Side-chain substitutions in a nanobody against cyclin-dependent kinase 2-interacting protein

The target is cyclin-dependent kinase 2-interacting protein from Braconidae, possibly a single domain of it: MEQFSRVITSPKATQKNLTGNSRIVKDLAADIHGDIQKWNGIHLHGLSIIKSITAMKTDDSFSEGLQDLCDQLEEDVDQLDSIVERLNRAVSQIKTVALLQTIQDKLFVTWRVENFVKAVEQIHEAYREEAELKRKILENVAHGSSDSWKMLHLAAWVHQPMIPHNLHVTLESLLVETGHR

The starting binder is a nanobody (VHH) of 126 residues: EVQLVESGGGVVQPGGSLRLSCAASGFTFRMYADYWYRQAAGIERELIASIFSNGFSGYVDSVKGRFTISRDNSENTMYLQMNSLRAEDTGLYYCARLVFYYNPSSLLVTIGPEYWGQGTLVTVSS

Co-folded model of the target and the binder:
């Protein structure tokens, strides 16, 4: 028994068609969730590449396959940067919604528009900082062969230190408030 | 064993105030959403306020401006400060916690079960 039904834990509200700003915010939450799912896939793919780079790098000499692995990792990091740009556009969109509504207007279950702005900004900033770190990893991982160098870069990639644990709560709260949960 | 225990209910005059507490024990997860619900006789249980473990909070329209939800993380306790109470606020008040599980190896978030307290009775009468 891996999970419980969420239907029995949520209030039963009258189903209403979303219009205008509420629909924009609901669709934006889904887009952000999808972008983070894409990030997670690219992150796991990049981890496999870094493991291969560190396994191939046994001394300071050039390995024939090393450049191909670095090129693949660069493609992954470029895709992560594209995701950060999409999140930045989401920040611009939610701020536009906020300008068109009063702060006191509720959009969904319990949140006001300012909660949505803060949540989207927190998500964007965390992933922007993490993408910057991952680009530094890309630029440096193949330049050393010591076990400590390899472990530093593997650990930095795996643990995503710029994405705090409470950011996962921020994403889930956004999804709950917009009805995607 | 995880547990939520409400307290602070009682009888109060219209216009009065009460502060409800929801003490959480046995929880080891740091990711969750906490809620206050109330149930009047013959009516479905209604959500009235939310507070997430990241600090975001919100209220339904019927209590906006009168009720304040908060949390003391050092005491593992959530509060509902109820001011300007009205007869229609009478009911059984429940706290609930929805747990989120995060798996850092798979990067998946799984919605866990929602836990409920037993309720504390609030009566607003003249």
């Amino acid at each position: 028994m891996e999970q419980f039904s969420r239907v029995i834990t949520s209030p039963k509200a009258t189903q209403k068609n979303l219009t205008g700003n509420s629909r924009i915010v609901k669709d934006l939450a889904a887009d952000i969730h999808g972008d983070i799912q894409k990030w997670n896939g690219i992150h796991l793919h990049g981890l496999s590449i870094i493991k291969s780079i560190t396994a191939m790098k046994t001394d300071d000499s050039f390995s024939e396959g090393l450049q191909d692995l670095c090129d693949q990792l660069e493609e992954d990091v470029d895709q992560l940067d594209s995701i950060v740009e999409r999140l930045n556009r989401a920040v611009s969109q939610i701020k536009t919604v906020a300008l068109l509504q009063t702060i006191q207007d509720k959009l969904f279950v319990t949140w006001r528009v300012e909660n949505f702005v803060k949540a989207v900004e927190q998500i964007h900033e965390a992933y922007r900082e993490e993408a910057e770190l991952k680009r530094k990893i890309l630029e440096n991982v193949a330049h050393g062969s010591s076990d400590s160098w390899k472990m530093l870069h593997l650990a930095a990639w795996v643990h995503q230190p710029m994405i705090p644990h409470n950011l996962h709560v921020t994403l889930e709260s956004l999804l709950v408030e917009t009805g995607h949960r | 064993e995880v547990q939520l225990v409400e307290s602070g209910g009682g009888v109060v005059q219209p216009g009065g105030s009460l502060r409800l507490s929801c003490a959480a024990s046995g929880f080891t997860f740091r990711m969750y959403a906490d809620y206050w619900y109330r149930q009047a006789a013959g009516i479905e249980r209604e959500l009235i306020a939310s507070i997430f473990s990241n600090g975001f909070s919100g209220y339904v329209d019927s209590v906006k401006g009168r009720f304040t939800i908060s949390r003391d993380n050092s005491e593992n306790t959530m509060y509902l400060q109820m001011n300007s109470l009205r007869a229609e606020d009478t009911g059984l008040y429940y706290c609930a916690r929805l747990v989120f599980y995060y798996n850092p190896s798979s990067l998946l978030v799984t919605i866990g079960p929602e836990y409920w307290g037993q309720g504390t009775l609030v009566t607003v009468s003249s």

The site is largely helical. It includes the target's stretches from His33 to Leu44, Asn115 to Gln122 and His165 to Glu177, along with a loop carrying Thr110, Trp111 and Arg112 and loop residues near both ends of the chain. Numbering is sequential along each chain and follows no antibody scheme.

Every structure and every effect on binding here comes from a computer model, and none is measured. Each step makes one substitution in the current lead, the best binder so far, and only improvements are carried forward.

Step 1. Is binding impaired by changing tyrosine 102 to serine in CDR3? Prediction: Yes, severely. The binder's Tyr102 rests against target His165 and His168, and with serine the model finds no reliable pose. A short polar side chain probably cannot replace the broad ring that covers these histidines.

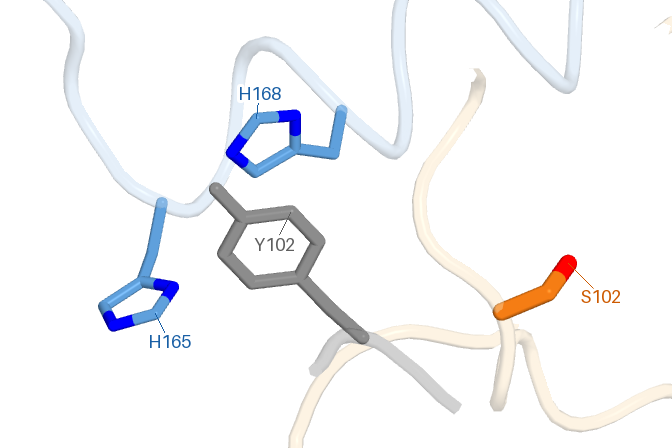
Tyrosine 102 to serine, overlaid on the earlier pose, with the old side chain in gray, the new one in orange and target His165 and His168 in blue. Here and below, any dashes link polar atoms that lie close in one sampled model; the description keeps to bonds found in a majority of the models.

Step 2. Does changing serine 57 to arginine in CDR2 reduce binding to the target? Prediction: Yes, it reduces it. The binder's Ser57 only grazes target Trp111 and Asn115, and the arginine variant cannot be placed with confidence. A long, positively charged side chain may be hard to accommodate here, but such light contacts do not establish the cause.

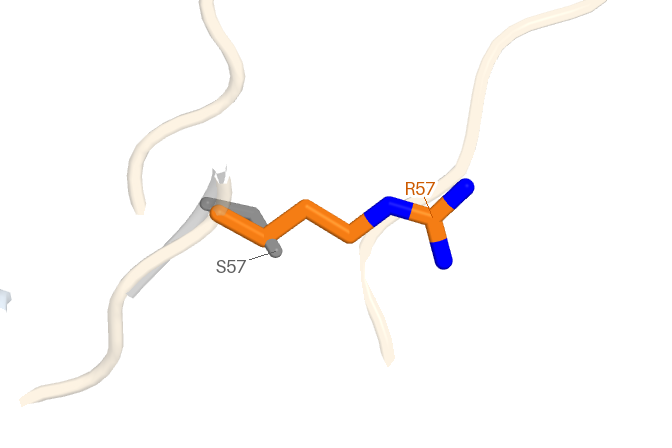
Serine 57 to arginine, with no target residue near enough to be drawn.

Step 3. Does changing asparagine 54 to proline in CDR2 make a better or a worse binder? Prediction: A much worse binder. The binder's Asn54 lies against target Val169 and hydrogen-bonds to Thr170, while the variant has no dependable pose. Proline cannot offer that hydrogen bond and also restricts the backbone, so either effect could be responsible.

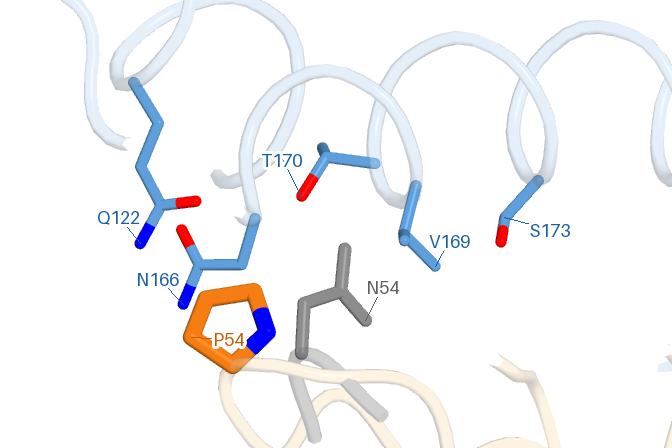
Asparagine 54 to proline, with target Gln122, Asn166, Val169, Thr170 and Ser173.

Step 4. Is binding impaired by changing phenylalanine 52 to tyrosine in CDR2? Prediction: Not at all; it is greatly enhanced. The binder's Phe52 sits against target Trp111, Val169 and Ser173. Tyrosine keeps Trp111 and Ser173, gives up Val169, and both touches and hydrogen-bonds to target Glu177. The gain probably comes from offering the carboxylate a hydroxyl while preserving the aromatic packing. Tyr52 becomes part of the current lead.

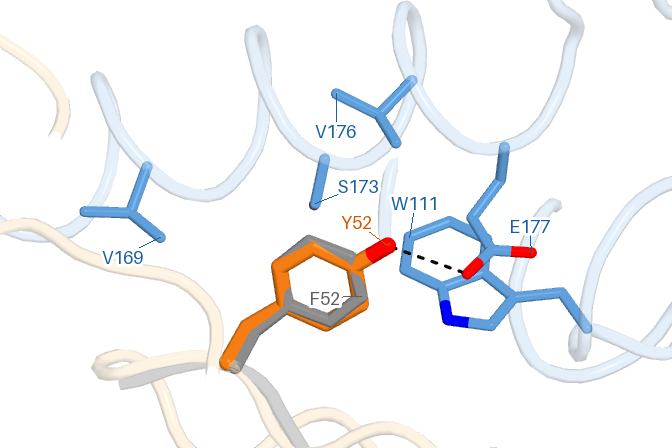
Phenylalanine 52 to tyrosine, with target Trp111, Val169, Ser173, Val176 and Glu177.

Step 5. Does changing serine 50 to alanine in CDR2 reduce binding to the target? Prediction: Yes, sharply. The binder's Ser50 touches target Thr110 and hydrogen-bonds to it, and with alanine the placement of the binder becomes uncertain. Alanine is serine without its hydroxyl, which suggests that this small polar group helps secure the target loop.

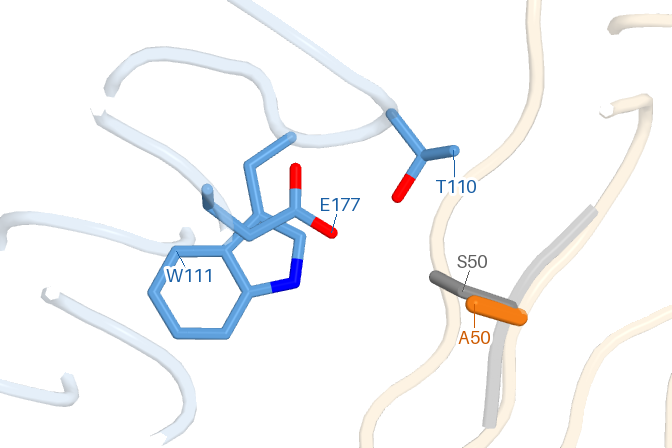
Serine 50 to alanine, overlaid on the earlier pose, with target Thr110, Trp111 and Glu177.

Step 6. Is the binder better or worse after changing phenylalanine 100 to asparagine in CDR3? Prediction: Far worse. The binder's Phe100 lies on target Val169 and Glu172, and the asparagine variant yields no trustworthy complex. A ring can cover both a valine and the carbon stem of a glutamate, a job for which a small amide seems poorly suited.

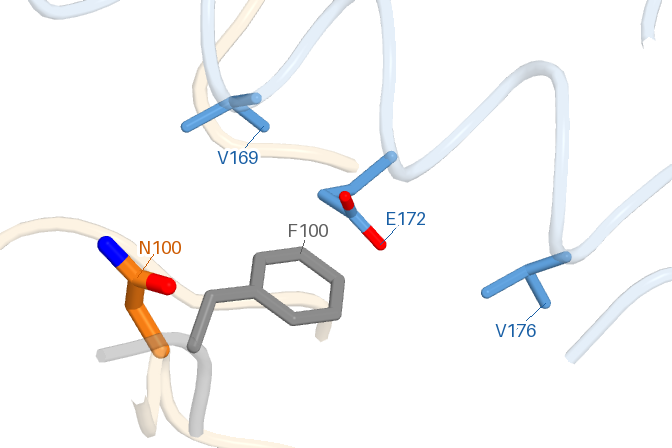
Phenylalanine 100 to asparagine, overlaid on the earlier pose, with target Val169, Glu172 and Val176.

Step 7. Is binding impaired by changing tyrosine 102 to leucine in CDR3? Prediction: Yes, it is impaired. Tyrosine spans target His165 and His168, whereas leucine reaches only His168. Elsewhere, binder Leu107 leaves target His43, while binder Phe56 and Lys64 pick up target Thr170 and Arg112, respectively. Leucine's nonpolar bulk appears to replace only part of what the flat ring provides.

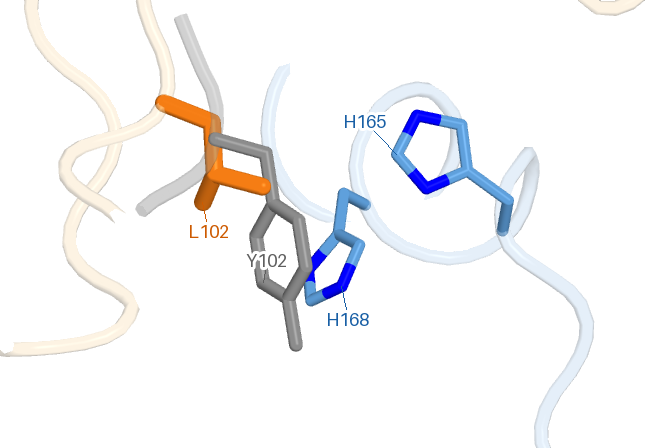
Tyrosine 102 to leucine, with target His165 and His168.

Step 8. Does changing valine 109 to asparagine in CDR3 reduce binding to the target? Prediction: Yes, by a wide margin. The binder's Val109 nestles against target His168 and Glu172, but asparagine merely brushes His180 and Arg181 in a shifted pose. Binder Tyr102 loses target His168 and binder Leu107 loses target Asn40 and His43, although binder Lys64 meets target Arg112. A nonpolar side chain here probably helps seat the surrounding loop.

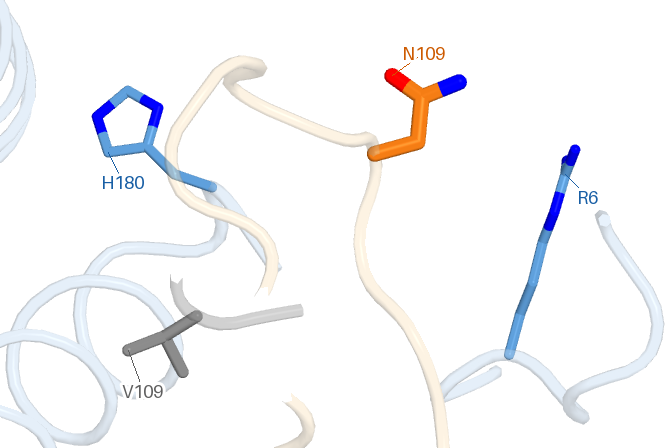
Valine 109 to asparagine, with the old binder overlaid on the new pose beside target Arg6 and His180.

Step 9. Does changing tyrosine 102 to glutamine in CDR3 give a better or a worse binder? Prediction: A much worse binder. Glutamine keeps target His168 but loses His165. Binder Leu107 also parts from target His43 and Leu44, and binder Val109 from target His168, while binder Lys64 gains target Arg112. Since serine and glutamine cost more than leucine, this position seems to need nonpolar surface, preferably a ring.

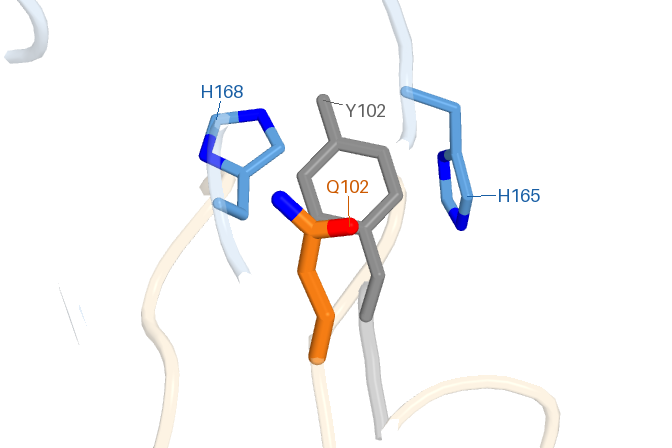
Tyrosine 102 to glutamine, with target His165 and His168.

Step 10. Is binding impaired by changing glycine 58 to isoleucine in CDR2? Prediction: Yes, heavily. The binder's Gly58 makes only faint contact with target Thr110 and Trp111, yet the model cannot settle on a pose for the variant. There may be no room for a branched side chain, or the backbone may need glycine's freedom.

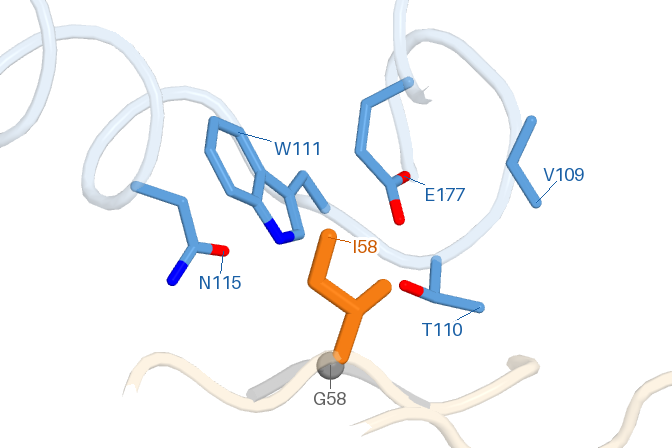
Glycine 58 to isoleucine, overlaid on the earlier pose, with target Val109, Thr110, Trp111, Asn115 and Glu177.

Step 11. Does changing methionine 31 to tyrosine in CDR1 reduce binding to the target? Prediction: Yes, it reduces it. The binder's Met31 touches target His168 and Val169, and tyrosine keeps Val169 while trading His168 for His165. That trade does not by itself explain the loss. Flexible methionine may simply adapt to this helix better than a rigid ring does.

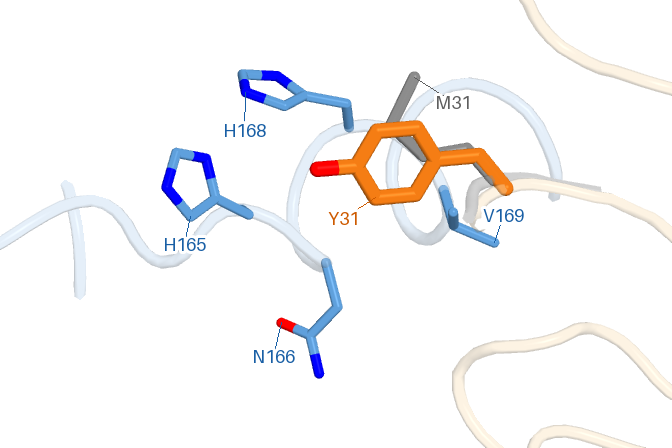
Methionine 31 to tyrosine, with target His165, Asn166, His168 and Val169.

Step 12. Is the binder better or worse after changing phenylalanine 56 to isoleucine in CDR2? Prediction: Far worse. The binder's Phe56 spreads across target Trp111, Asn115, Lys118, Ala119 and Gln122. Isoleucine loses Asn115 and Gln122, and a new contact between binder Lys64 and target Arg112 does not compensate. Both side chains are hydrophobic, so the ring's reach and shape are likely what matter.

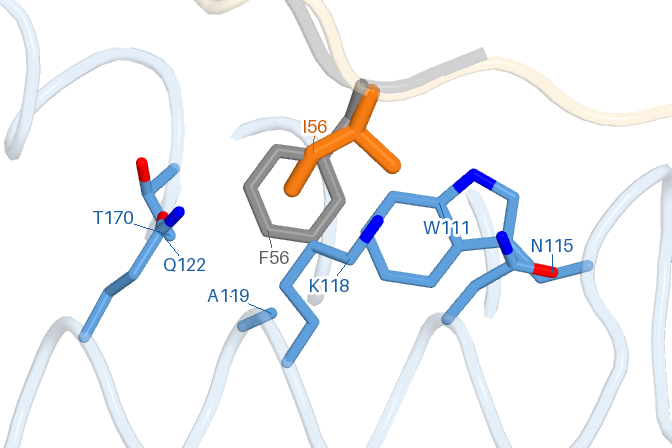
Phenylalanine 56 to isoleucine, with target Trp111, Asn115, Lys118, Ala119, Gln122 and Thr170.

Step 13. Is binding impaired by changing tyrosine 35 to asparagine in CDR1? Prediction: Yes, greatly. In the current lead, Tyr35 hydrogen-bonds to target Arg6, and the variant has no convincing bound arrangement. Asparagine can form hydrogen bonds too, but it is probably too short to make this one. The ring may also support the binder's own structure.

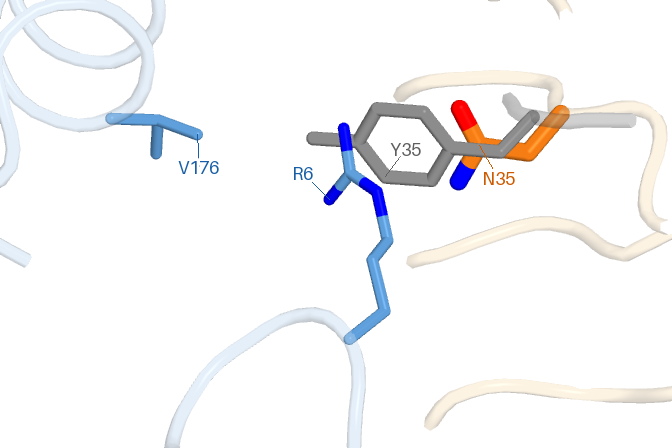
Tyrosine 35 to asparagine, with target Arg6 and Val176.

Step 14. Does changing isoleucine 111 to proline in CDR3 reduce binding to the target? Prediction: Yes, steeply. The binder's Ile111 leans on target Arg181, whereas proline just skims Ser10 as the pose moves. New hydrogen bonds run from the backbone of binder Pro104 and Ser105 to target Gln37, and from that of binder Ser106 to target Arg181. However, binder Leu107 loses target Asn40, His43 and Leu44. Proline plausibly reshapes the loop at a cost in packing that the new bonds cannot repay.

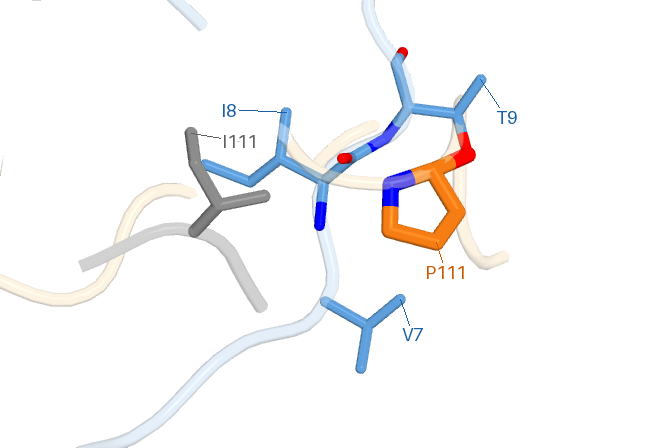
Isoleucine 111 to proline, with the old binder overlaid on the new pose beside target Val7, Ile8 and Thr9.

Step 15. Does changing valine 109 to leucine in CDR3 make a better or a worse binder? Prediction: A better binder. Leucine keeps valine's contacts with target His168 and Glu172 and extends to Val169. The backbone of binder Ser106 gains a hydrogen bond to target Asn40, and binder Lys64 meets target Arg112. In exchange, binder Met31 and Tyr102 release target His168, and binder Leu107 releases target His43. The longer nonpolar side chain probably fills the space against the helix more fully. Leu109 joins Tyr52 in the current lead.

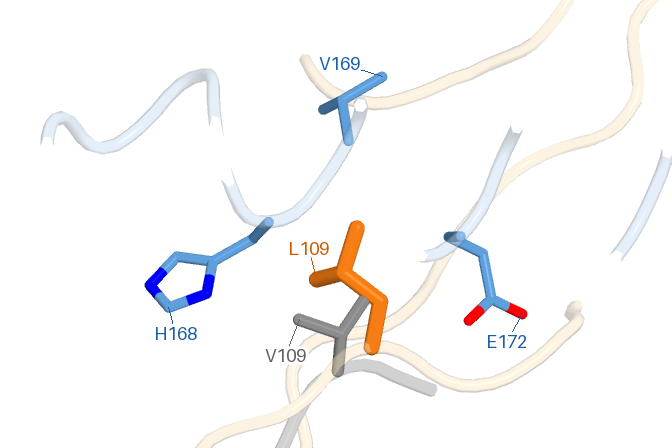
Valine 109 to leucine, with target His168, Val169 and Glu172.

Step 16. Is binding impaired by changing tyrosine 115 to serine in CDR3? Prediction: Yes, severely. The binder's Tyr115 has no persistent contact with the target, yet the serine variant cannot be positioned reliably. The contacts do not explain this result, though the ring may brace CDR3 from within the nanobody.

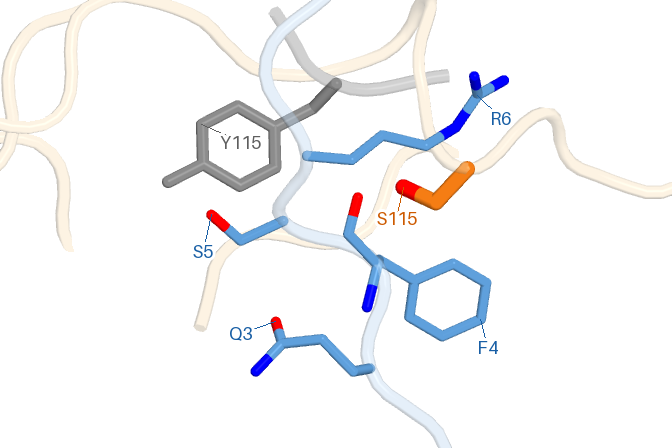
Tyrosine 115 to serine, overlaid on the earlier pose, with target Gln3, Phe4, Ser5 and Arg6.

The best design overall combines phenylalanine 52 to tyrosine with valine 109 to leucine. Its interface is modelled with confidence, and it is predicted to bind far better than the starting binder.

Its sequence is: EVQLVESGGGVVQPGGSLRLSCAASGFTFRMYADYWYRQAAGIERELIASIYSNGFSGYVDSVKGRFTISRDNSENTMYLQMNSLRAEDTGLYYCARLVFYYNPSSLLLTIGPEYWGQGTLVTVSS

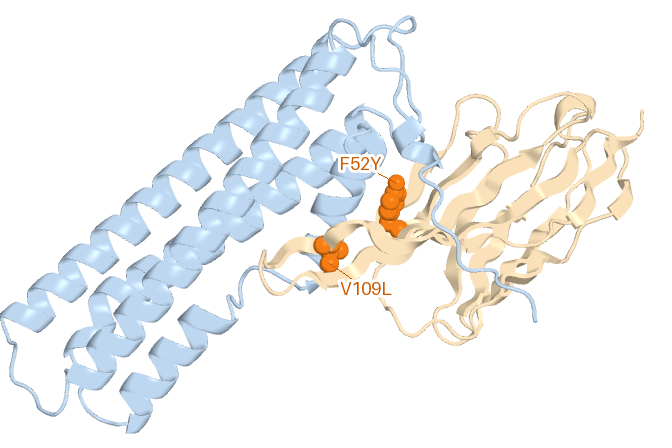
The whole final complex, with the target in pale blue, the binder in pale orange and the substituted side chains, Tyr52 and Leu109, as orange spheres.

What does this target want from a binder? In CDR2, the predictions favor aromatic packing combined with well-placed hydrogen bonds. Binder Tyr52 and Phe56 both lie against target Trp111, with Tyr52 bonding to target Glu177 and Phe56 covering the target helix from Asn115 to Gln122. The small polar side chains of binder Ser50 and Asn54 suit target Thr110 and Thr170, respectively.

In CDR3, the predictions favor nonpolar bulk against target Val169 and Glu172, supplied by binder Phe100 and Leu109. Binder Leu107 adds packing against target Asn40 and Leu44, and binder Ile111 against target Arg181. The predictions also favor keeping the binder's Met31, as well as its tyrosines at 35, 102 and 115, even though these rings are not among the final design's main contacts.

The changes to avoid in the binder, by the same predictions, are proline at 54 or 111, bulky replacements at 57 or 58, loss of the hydroxyl at 50, a polar amide at 109, and smaller, nonaromatic side chains in place of the rings at 35, 56, 100, 102 and 115.